Side-chain chemistry of a minibinder against a YbaK domain

A surface that mixes greasy side chains, positive charges and exposed backbone poses a chemical problem: a binder must fit against it while compensating for the water it strips from polar groups. This 78-residue helical minibinder faced such a site on the YbaK/aminoacyl-tRNA synthetase-associated domain-containing protein from Enterobacterales. Nothing was measured at the bench; all structures and effects on binding were computed.

Target sequence: MDEHAVLKLLNELDISFRYISHPEVKTVADHATFAADFPAQLLKNLLLKNSSGKHFYLYILDGNKKADLRGLALQLKESRLSFASSDELLETLGVEPGGVTPFAIPHNKVRDIRIVIDPSVSPSQPLGFHPLVNTASVCISKTNLLRLLEFYGFFPVDIQTGGMFWLLVRKAELLK

Starting binder, the first working design: MTAEEVVKSFTKKELKKFLQAYFQYLHEGPSQFDIKDFKGYYGEPDLDELFAFLEELFKNKDYEKLKEIAKAIEKELQ

Co-folded model of the target and the binder:
């Protein structure tokens, strides 16, 4: 799947989006300048795994929020969470480091991956995601992000422990 | 230190912590990852030498060395 296929899919799903071409952001100074004029919430997209490596989590949170892996592990009833390696990113999502995005989810054929959307993700501001290239961003609503995830076969499972986490289970057949 | 010297000099616990720091840096990037904040969450007295080494690498922005060392550690821990 490439950038063209991402944009085609959004159009086929009738998902409104804004496309922004930009240089690759490589430094703290460039990030600060980029963020000041960017018309959507900047996010972190982190691929995490549990201690056994049997469960992977795509954790989506505000770009300025510090990821608290210990707290998240407790909420997910995992003993420990760690970041996926470069090889696990490539195998699971087909992306290089820094290219993690929900648009990469269809690459995954081998992992039990679940989606966690942090409460810091705005319900009303557009959300910025890379469309499988780091020189562009696609801005979509949280509602339309959830529509995209459901199209991929992920259905929400509410986690009502201390926050607004959405745990999506891959494919409905896994719930049976 | 060379990647080979790191693998021989640090404990398995220290090598795993190196990888954890490096993979978090890869996900967050140089604009959002702060090694001192990472130490604040994961630091322990027996990791002080590892964190001194990591802090020096990040201070000097020696990202190619970080990558070389991480690859060597992954092979060692396979």
């Amino acid at each position: 799947m490439d950038e063209h296929a991402v944009l085609k899919l959004l159009n086929e799903l009738d998902i409104s989006f804004r496309y922004i071409s930009h240089p690759e952001v490589k430094t703290v100074a460039d990030h600060a300048t980029f963020a000041a004029d960017f018309p959507a919430q900047l996010l972190k997209n982190l691929l995490l795994k549990n201690s056994s490596g049997k469960h992977f989590y795509l954790y989506i949170l505000d770009g300025n929020k510090k990821a608290d892996l210990r707290g998240l592990a407790l909420q997910l009833k995992e003993s420990r969470l760690s970041f996926a390696s470069s090889d696990e990113l490539l195998e699971t999502l087909g992306v290089e480091p820094g290219g993690v995005t929900p648009f990469a989810i269809p690459h995954n054929k081998v992992r039990d991956i679940r989606i966690v959307i942090d409460p810091s993700v705005s319900p009303s501001q557009p959300l910025g995601f890379h469309p499988l290239v780091n020189t562009a961003s696609v801005c979509i609503s949280k509602t339309n992000l959830l529509r995209l995830l459901e199209f991929y076969g992920f259905f929400p499972v509410d986690i009502q422990t201390g926050g607004m986490f959405w745990l999506l289970v891959r494919k409905a057949e896994l719930l049976k | 230190m060379t990647a080979e010297e790191v693998v021989k000099s640090f404990t398995k616990k220290e090598l795993k912590k190196f990888l954890q720091a490096y993979f978090q840096y890869l996900h967050e990037g140089p604009s959002q990852f702060d090694i001192k904040d990472f130490k604040g969450y994961y630091g322990e007295p027996d990791l002080d030498e590892l964190f001194a080494f990591l802090e020096e690498l990040f201070k000097n922005k020696d990202y190619e060395k970080l990558k070389e060392i991480a690859k060597a550690i992954e092979k060692e821990l396979q």

Given Gln32→Ile/Asp37→Glu, the first mutant was expected to fall short of the working design in binding. The binder's loop residue Gln32 had rested against target Lys44 and hydrogen-bonded to the Gly63 backbone, while Asp37, in its third helix, had touched target Lys66. The mutant could not be placed reliably. Isoleucine's side chain cannot form that hydrogen bond, a plausible cost, but the two mutations were not separated.

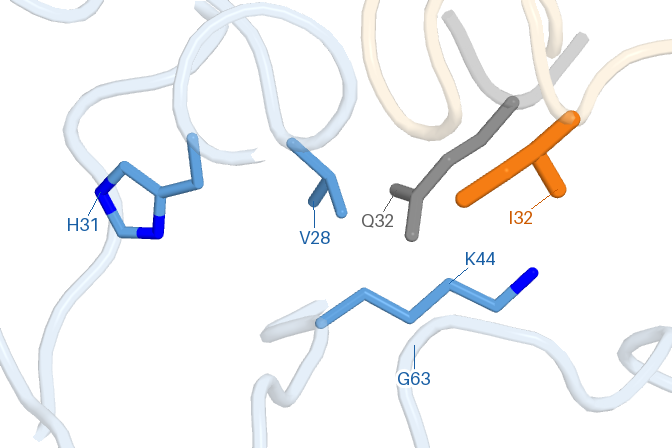
Binder Gln32→Ile, with the old side chain in gray, the new one in orange, and target Val28, His31, Lys44 and Gly63 in blue. Dashes in these pictures mark polar contacts in a single prediction; the description keeps to bonds found in a majority of the models.

With His27→Met installed, the mutant was predicted to be a roughly equivalent binder, and it was not kept. In the binder's second helix, histidine had lain against target Leu46, Phe83 and Leu89 and hydrogen-bonded to the Leu47 backbone. Methionine kept those nonpolar contacts and added target Pro97, but gave up the bond. The pose shifted, and binder Glu28 lost its salt bridge to target Lys44. Gains and losses may have cancelled.

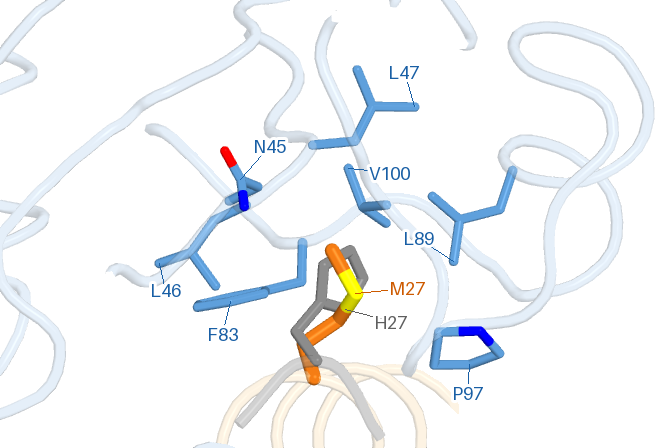
Binder His27→Met among target Leu46, Leu47, Phe83, Leu89 and Pro97.

Glu74→Leu in the binder was expected to lower affinity and was set aside. This fifth-helix glutamate had only grazed target Ser85, yet the mutant had no dependable binding pose. So slight a contact did not explain the result.

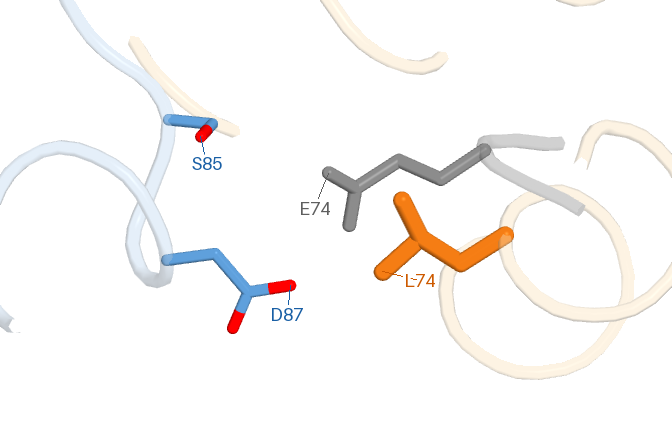
Binder Glu74→Leu near target Ser85 and Asp87.

As for Phe23→Tyr, predicted binding improved, and this mutant became the working design. In the second helix, phenylalanine had touched target Ala84 and Ser85; tyrosine kept only Ser85. As the pose shifted, binder Glu28 traded its salt bridge for contact with target Phe83, binder Gln32 gained a hydrogen bond to target Lys44, and binder Tyr41 reached target Leu69. The binder's His27 lost its backbone bond. The new hydroxyl had no evident partner, so the benefit may have come from this resettling.

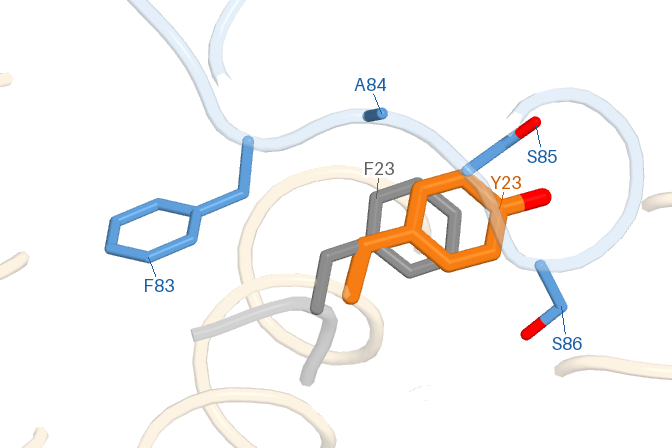
Binder Phe23→Tyr beside target Phe83, Ala84, Ser85 and Ser86.

With His27→Gln, the mutant ranked far above the working design in predicted binding and replaced it. Histidine had been touching target Leu46, Phe83, Ala84 and Leu89 without a hydrogen bond. Glutamine stayed against Phe83 and Leu89 while bonding to the backbones of target Leu47 and Ala84. Its flexible side chain ends in an amide that both donates and accepts hydrogen bonds, which probably suited backbone groups lying among greasy neighbors.

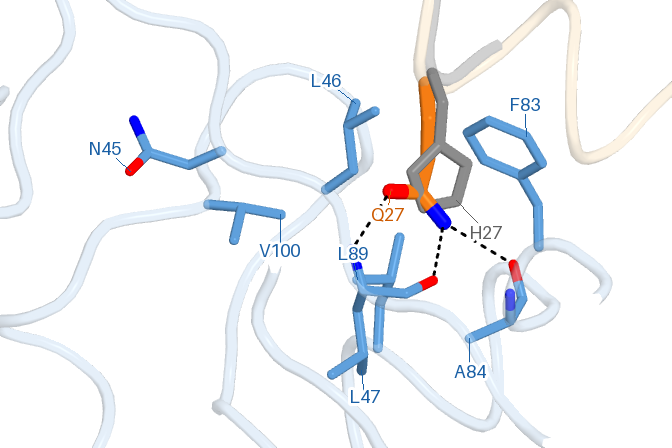
Binder His27→Gln with target Leu46, Leu47, Phe83, Ala84 and Leu89.

Under Tyr41→Glu, modelled affinity went down, so the tyrosine stayed. From the third helix, it had leaned on target Leu69 and Arg70 and used its own backbone to hydrogen-bond with Arg80. Glutamate lost these contacts and sat near target Asp68 in a shifted pose. Removing a broad ring and bringing two negative charges together probably both hurt.

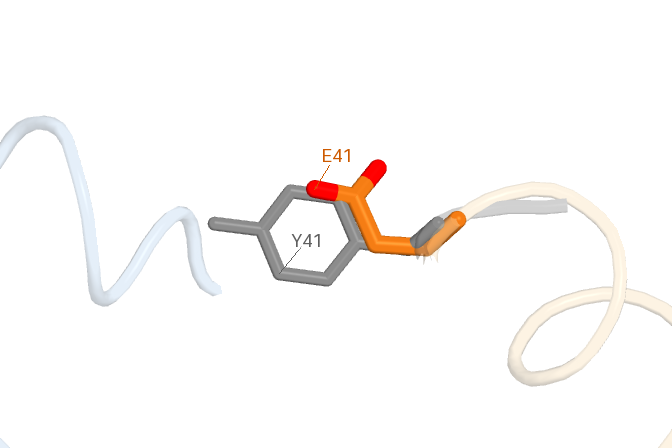
Binder Tyr41→Glu, with the old binder overlaid on the new pose and no target residue near enough to draw.

Given Gln24→Val, the mutant was expected to fall far short of the working design in binding and was dropped. Both side chains touched target Phe83 from the second helix, while binder Ser31 lost contact with target Val28. Valine is shorter and, being branched next to the backbone, less comfortable in a helix, but the contacts alone did not explain so large a loss.

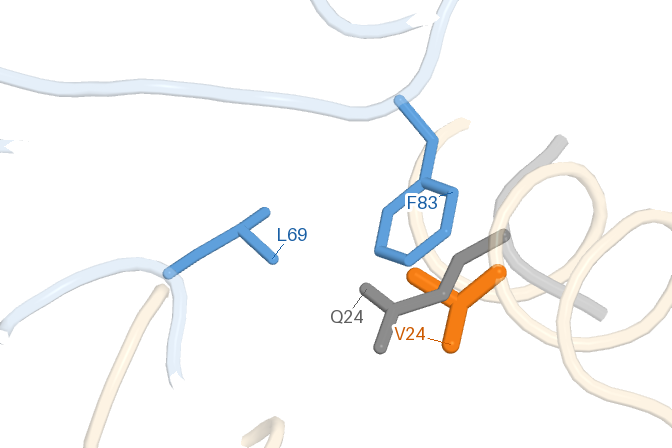
Binder Gln24→Val beside target Leu69 and Phe83.

With Gln24→Phe installed, the mutant was predicted to be a far inferior binder, and glutamine remained. The ring also met target Phe83, but binder Ser31 and Tyr41 parted from target Val28 and Leu69, respectively, and binder Gln32 lost its hydrogen bond to target Lys44. Since small and large nonpolar replacements both fared badly, glutamine's slender shape or polarity seemed to matter more than simply touching Phe83.

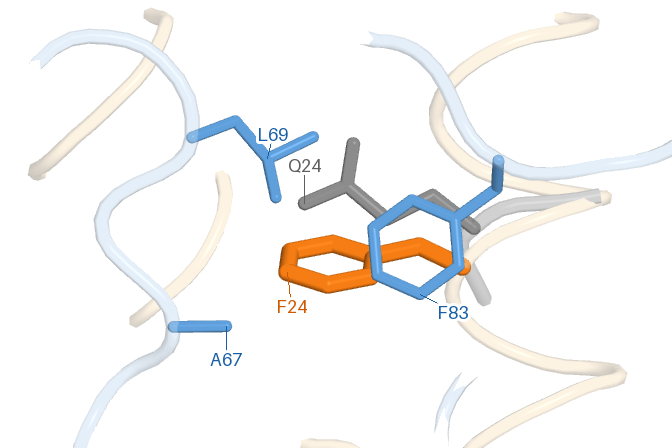
Binder Gln24→Phe near target Ala67, Leu69 and Phe83.

Glu28→Arg in the binder was expected to lower affinity sharply and was rejected. The second-helix glutamate had lain against target Phe83, whereas arginine lay against target Lys44. Reversing the charge put two positive groups side by side, making repulsion a likely cause.

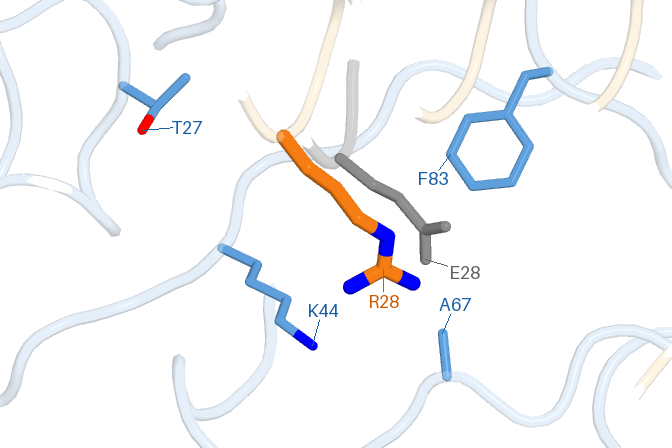
Binder Glu28→Arg with target Thr27, Lys44, Ala67 and Phe83.

In the case of Leu26→Ile/Gln27→Trp, computed binding suffered greatly, and neither mutation was kept. Binder Leu26 had touched target Pro97, and Gln27 had bridged the target's Leu47 and Ala84 backbones. No trustworthy pose emerged for the mutant. Tryptophan is bulky and cannot reproduce an amide's paired donor and acceptor, though the isoleucine may also have contributed.

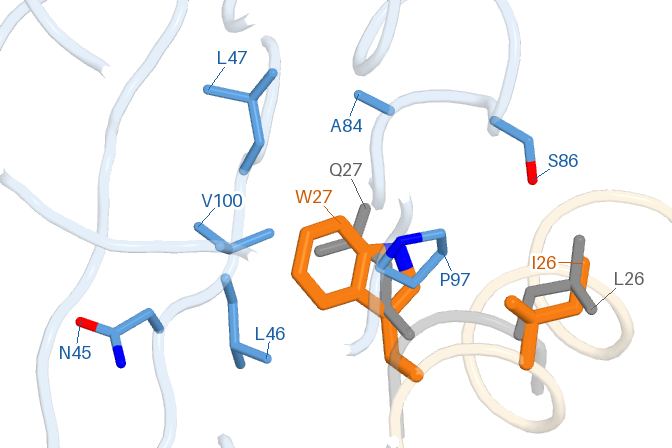
Binder Leu26→Ile/Gln27→Trp among target Leu46, Leu47, Ala84, Pro97 and Val100.

With Gly40→Tyr, the mutant ranked below the working design in predicted binding and was discarded. The third-helix glycine had just brushed target Arg70, and tyrosine found no lasting partner. Binder Glu28 and Ser31 lost their contacts with target Phe83 and Val28, and binder Gln32 its hydrogen bond to target Lys44. The added bulk apparently unsettled the interface without contributing to it.

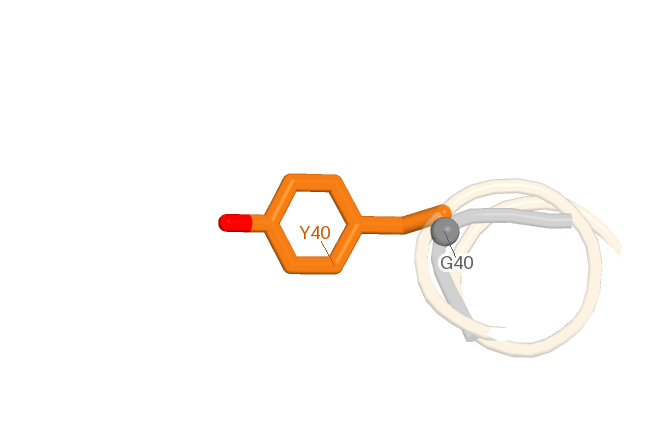
Binder Gly40→Tyr, with the old binder superimposed on the new pose and no target residue within drawing distance.

Under Tyr23→Leu, modelled affinity went down steeply, so tyrosine was retained. Leucine still touched target Ser85, and the only contact lost was between binder Ser31 and target Val28, which hardly explained the drop. Tyrosine had now outranked both phenylalanine and leucine, suggesting that a ring with a polar tip suited this serine-bearing stretch of the target.

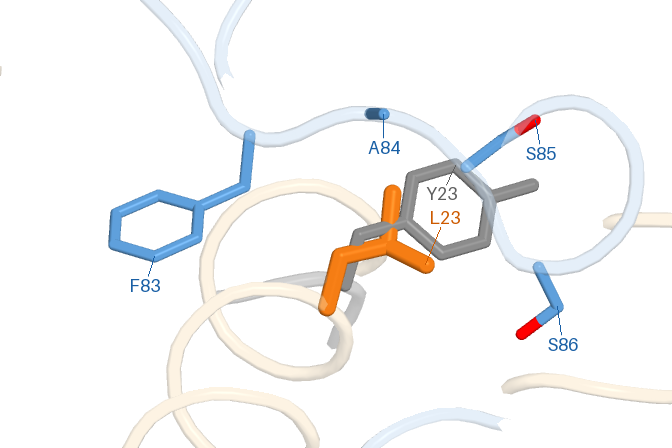
Binder Tyr23→Leu beside target Phe83, Ala84, Ser85 and Ser86.

Given Gln24→Val/Tyr42→Arg, the mutant was expected to trail far behind the working design in binding and was not adopted. Binder Gln24 had touched target Phe83, while Tyr42, in the third helix, had rested on target Arg80 and hydrogen-bonded to the Leu81 backbone. The mutant's placement was uncertain. Arginine might have been repelled by Arg80, but the valine alone had already caused a large loss.

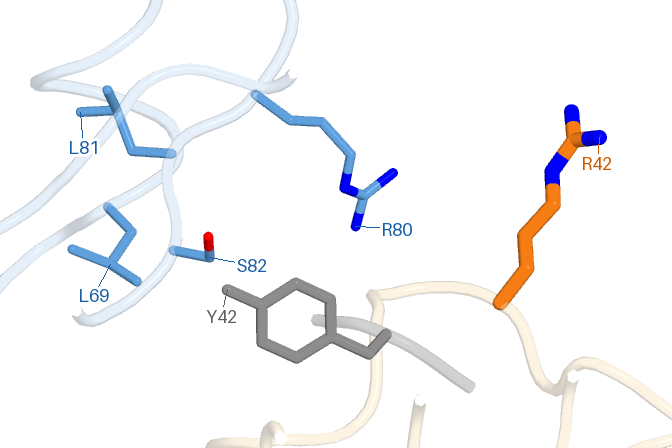
Binder Tyr42→Arg, with the mutant overlaid on the earlier design's pose near target Leu69, Arg80, Leu81 and Ser82.

With Asp37→Pro/Gly40→Asp installed, the mutant was predicted to be a superior binder and became the working design. Proline gave up the salt bridge that Asp37 had been making with target Lys66 and held no steady contact. Asp40 hydrogen-bonded to target Arg70, which glycine had scarcely reached, though it did so through its backbone. Both mutations restrict backbone freedom and may have steadied the third helix, but neither was tried alone. Binder Ser31 lost target Val28 here too, making that contact a poor explanation for earlier setbacks.

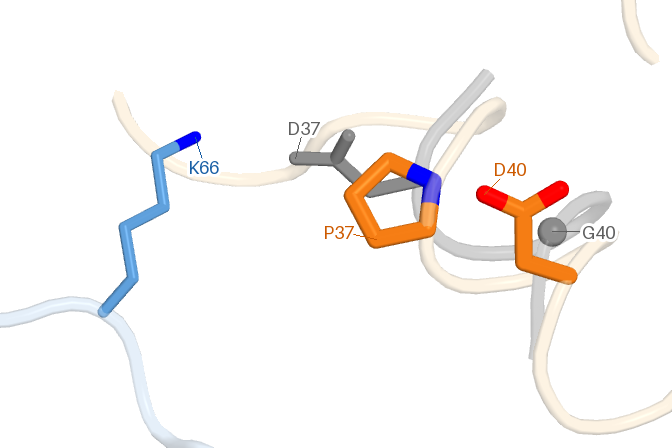
Binder Asp37→Pro/Gly40→Asp with target Lys66.

Tyr23→Phe/Tyr41→Val in the binder was expected to lower affinity greatly, and both tyrosines stayed. Phenylalanine still touched target Ser85. Valine, however, lost Tyr41's contacts with target Leu69, Arg70 and Arg80, along with its hydrogen bonds to Arg80 and the Leu81 backbone. Binder Gln32 and Tyr42 also lost their bonds to the target backbone. The contacts pointed toward position 41, although phenylalanine had already ranked below tyrosine at 23.

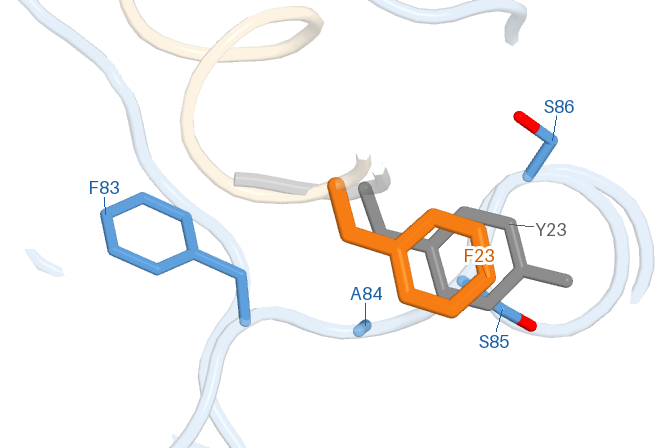
Binder Tyr23→Phe near target Phe83, Ala84, Ser85 and Ser86.

As for Gln24→Phe/Tyr42→Asp, predicted binding suffered badly, and the working design stood. Phenylalanine kept contact with target Phe83, while aspartate exchanged Tyr42's bond to the target Leu81 backbone for a salt bridge with Arg80. Binder Glu28 regained its bridge to target Lys44, but Arg80 lost its bond to binder Tyr41 and lay near the similarly charged binder Lys17. The salt bridges did not rescue a mutant carrying the unfavorable Phe24, and aspartate's own effect remained unknown.

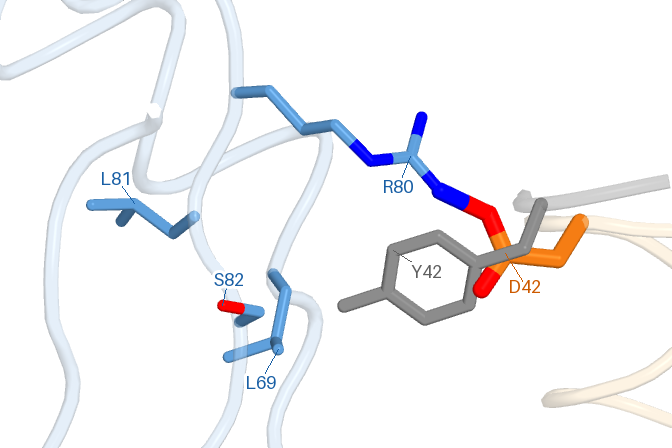
Binder Tyr42→Asp with target Leu69, Arg80, Leu81 and Ser82.

The best design overall carried Phe23→Tyr/His27→Gln/Asp37→Pro/Gly40→Asp. It ranked far above the start in predicted binding, and its interface was modelled with confidence.

Final binder sequence: MTAEEVVKSFTKKELKKFLQAYYQYLQEGPSQFDIKPFKDYYGEPDLDELFAFLEELFKNKDYEKLKEIAKAIEKELQ

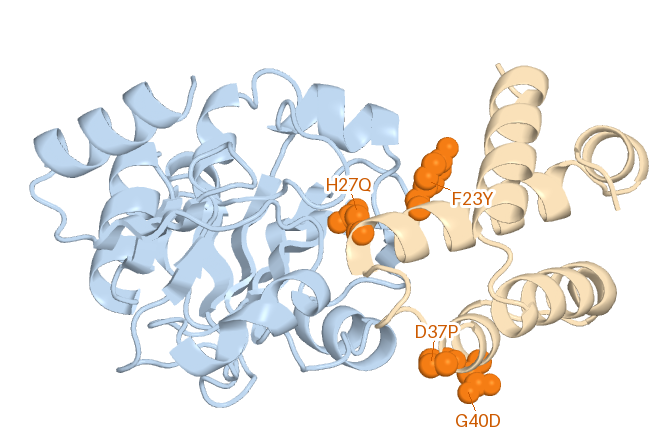
The whole final complex, with the target in pale blue, the binder in pale orange, and side chains that differ from the start as orange spheres.

Taken together, the predictions favored a binder that paired close packing with hydrogen bonds to the target's backbone. On the binder's second helix, they favored glutamine at 27 to bridge target Leu47 and Ala84, tyrosine at 23 against Ser85, glutamine at 24 against Phe83, and glutamate over arginine at 28, near Lys44. On the third helix, they favored tyrosine at 41, spanning target Leu69, Arg70 and Arg80, with the binder's Pro37 and Asp40 as a pair. Binder Leu26 supplied a nonpolar contact, and Gln32 and Tyr42 further bonds to the target backbone, though none of these was changed alone.

The predictions disfavored nonpolar replacements at binder position 24, loss of the ring at 23 or 41, tyrosine at 40, leucine at 74, and like charges beside target Lys44 or Asp68. Salt bridges were an unreliable guide, since the design with the best predicted binding made none with the target.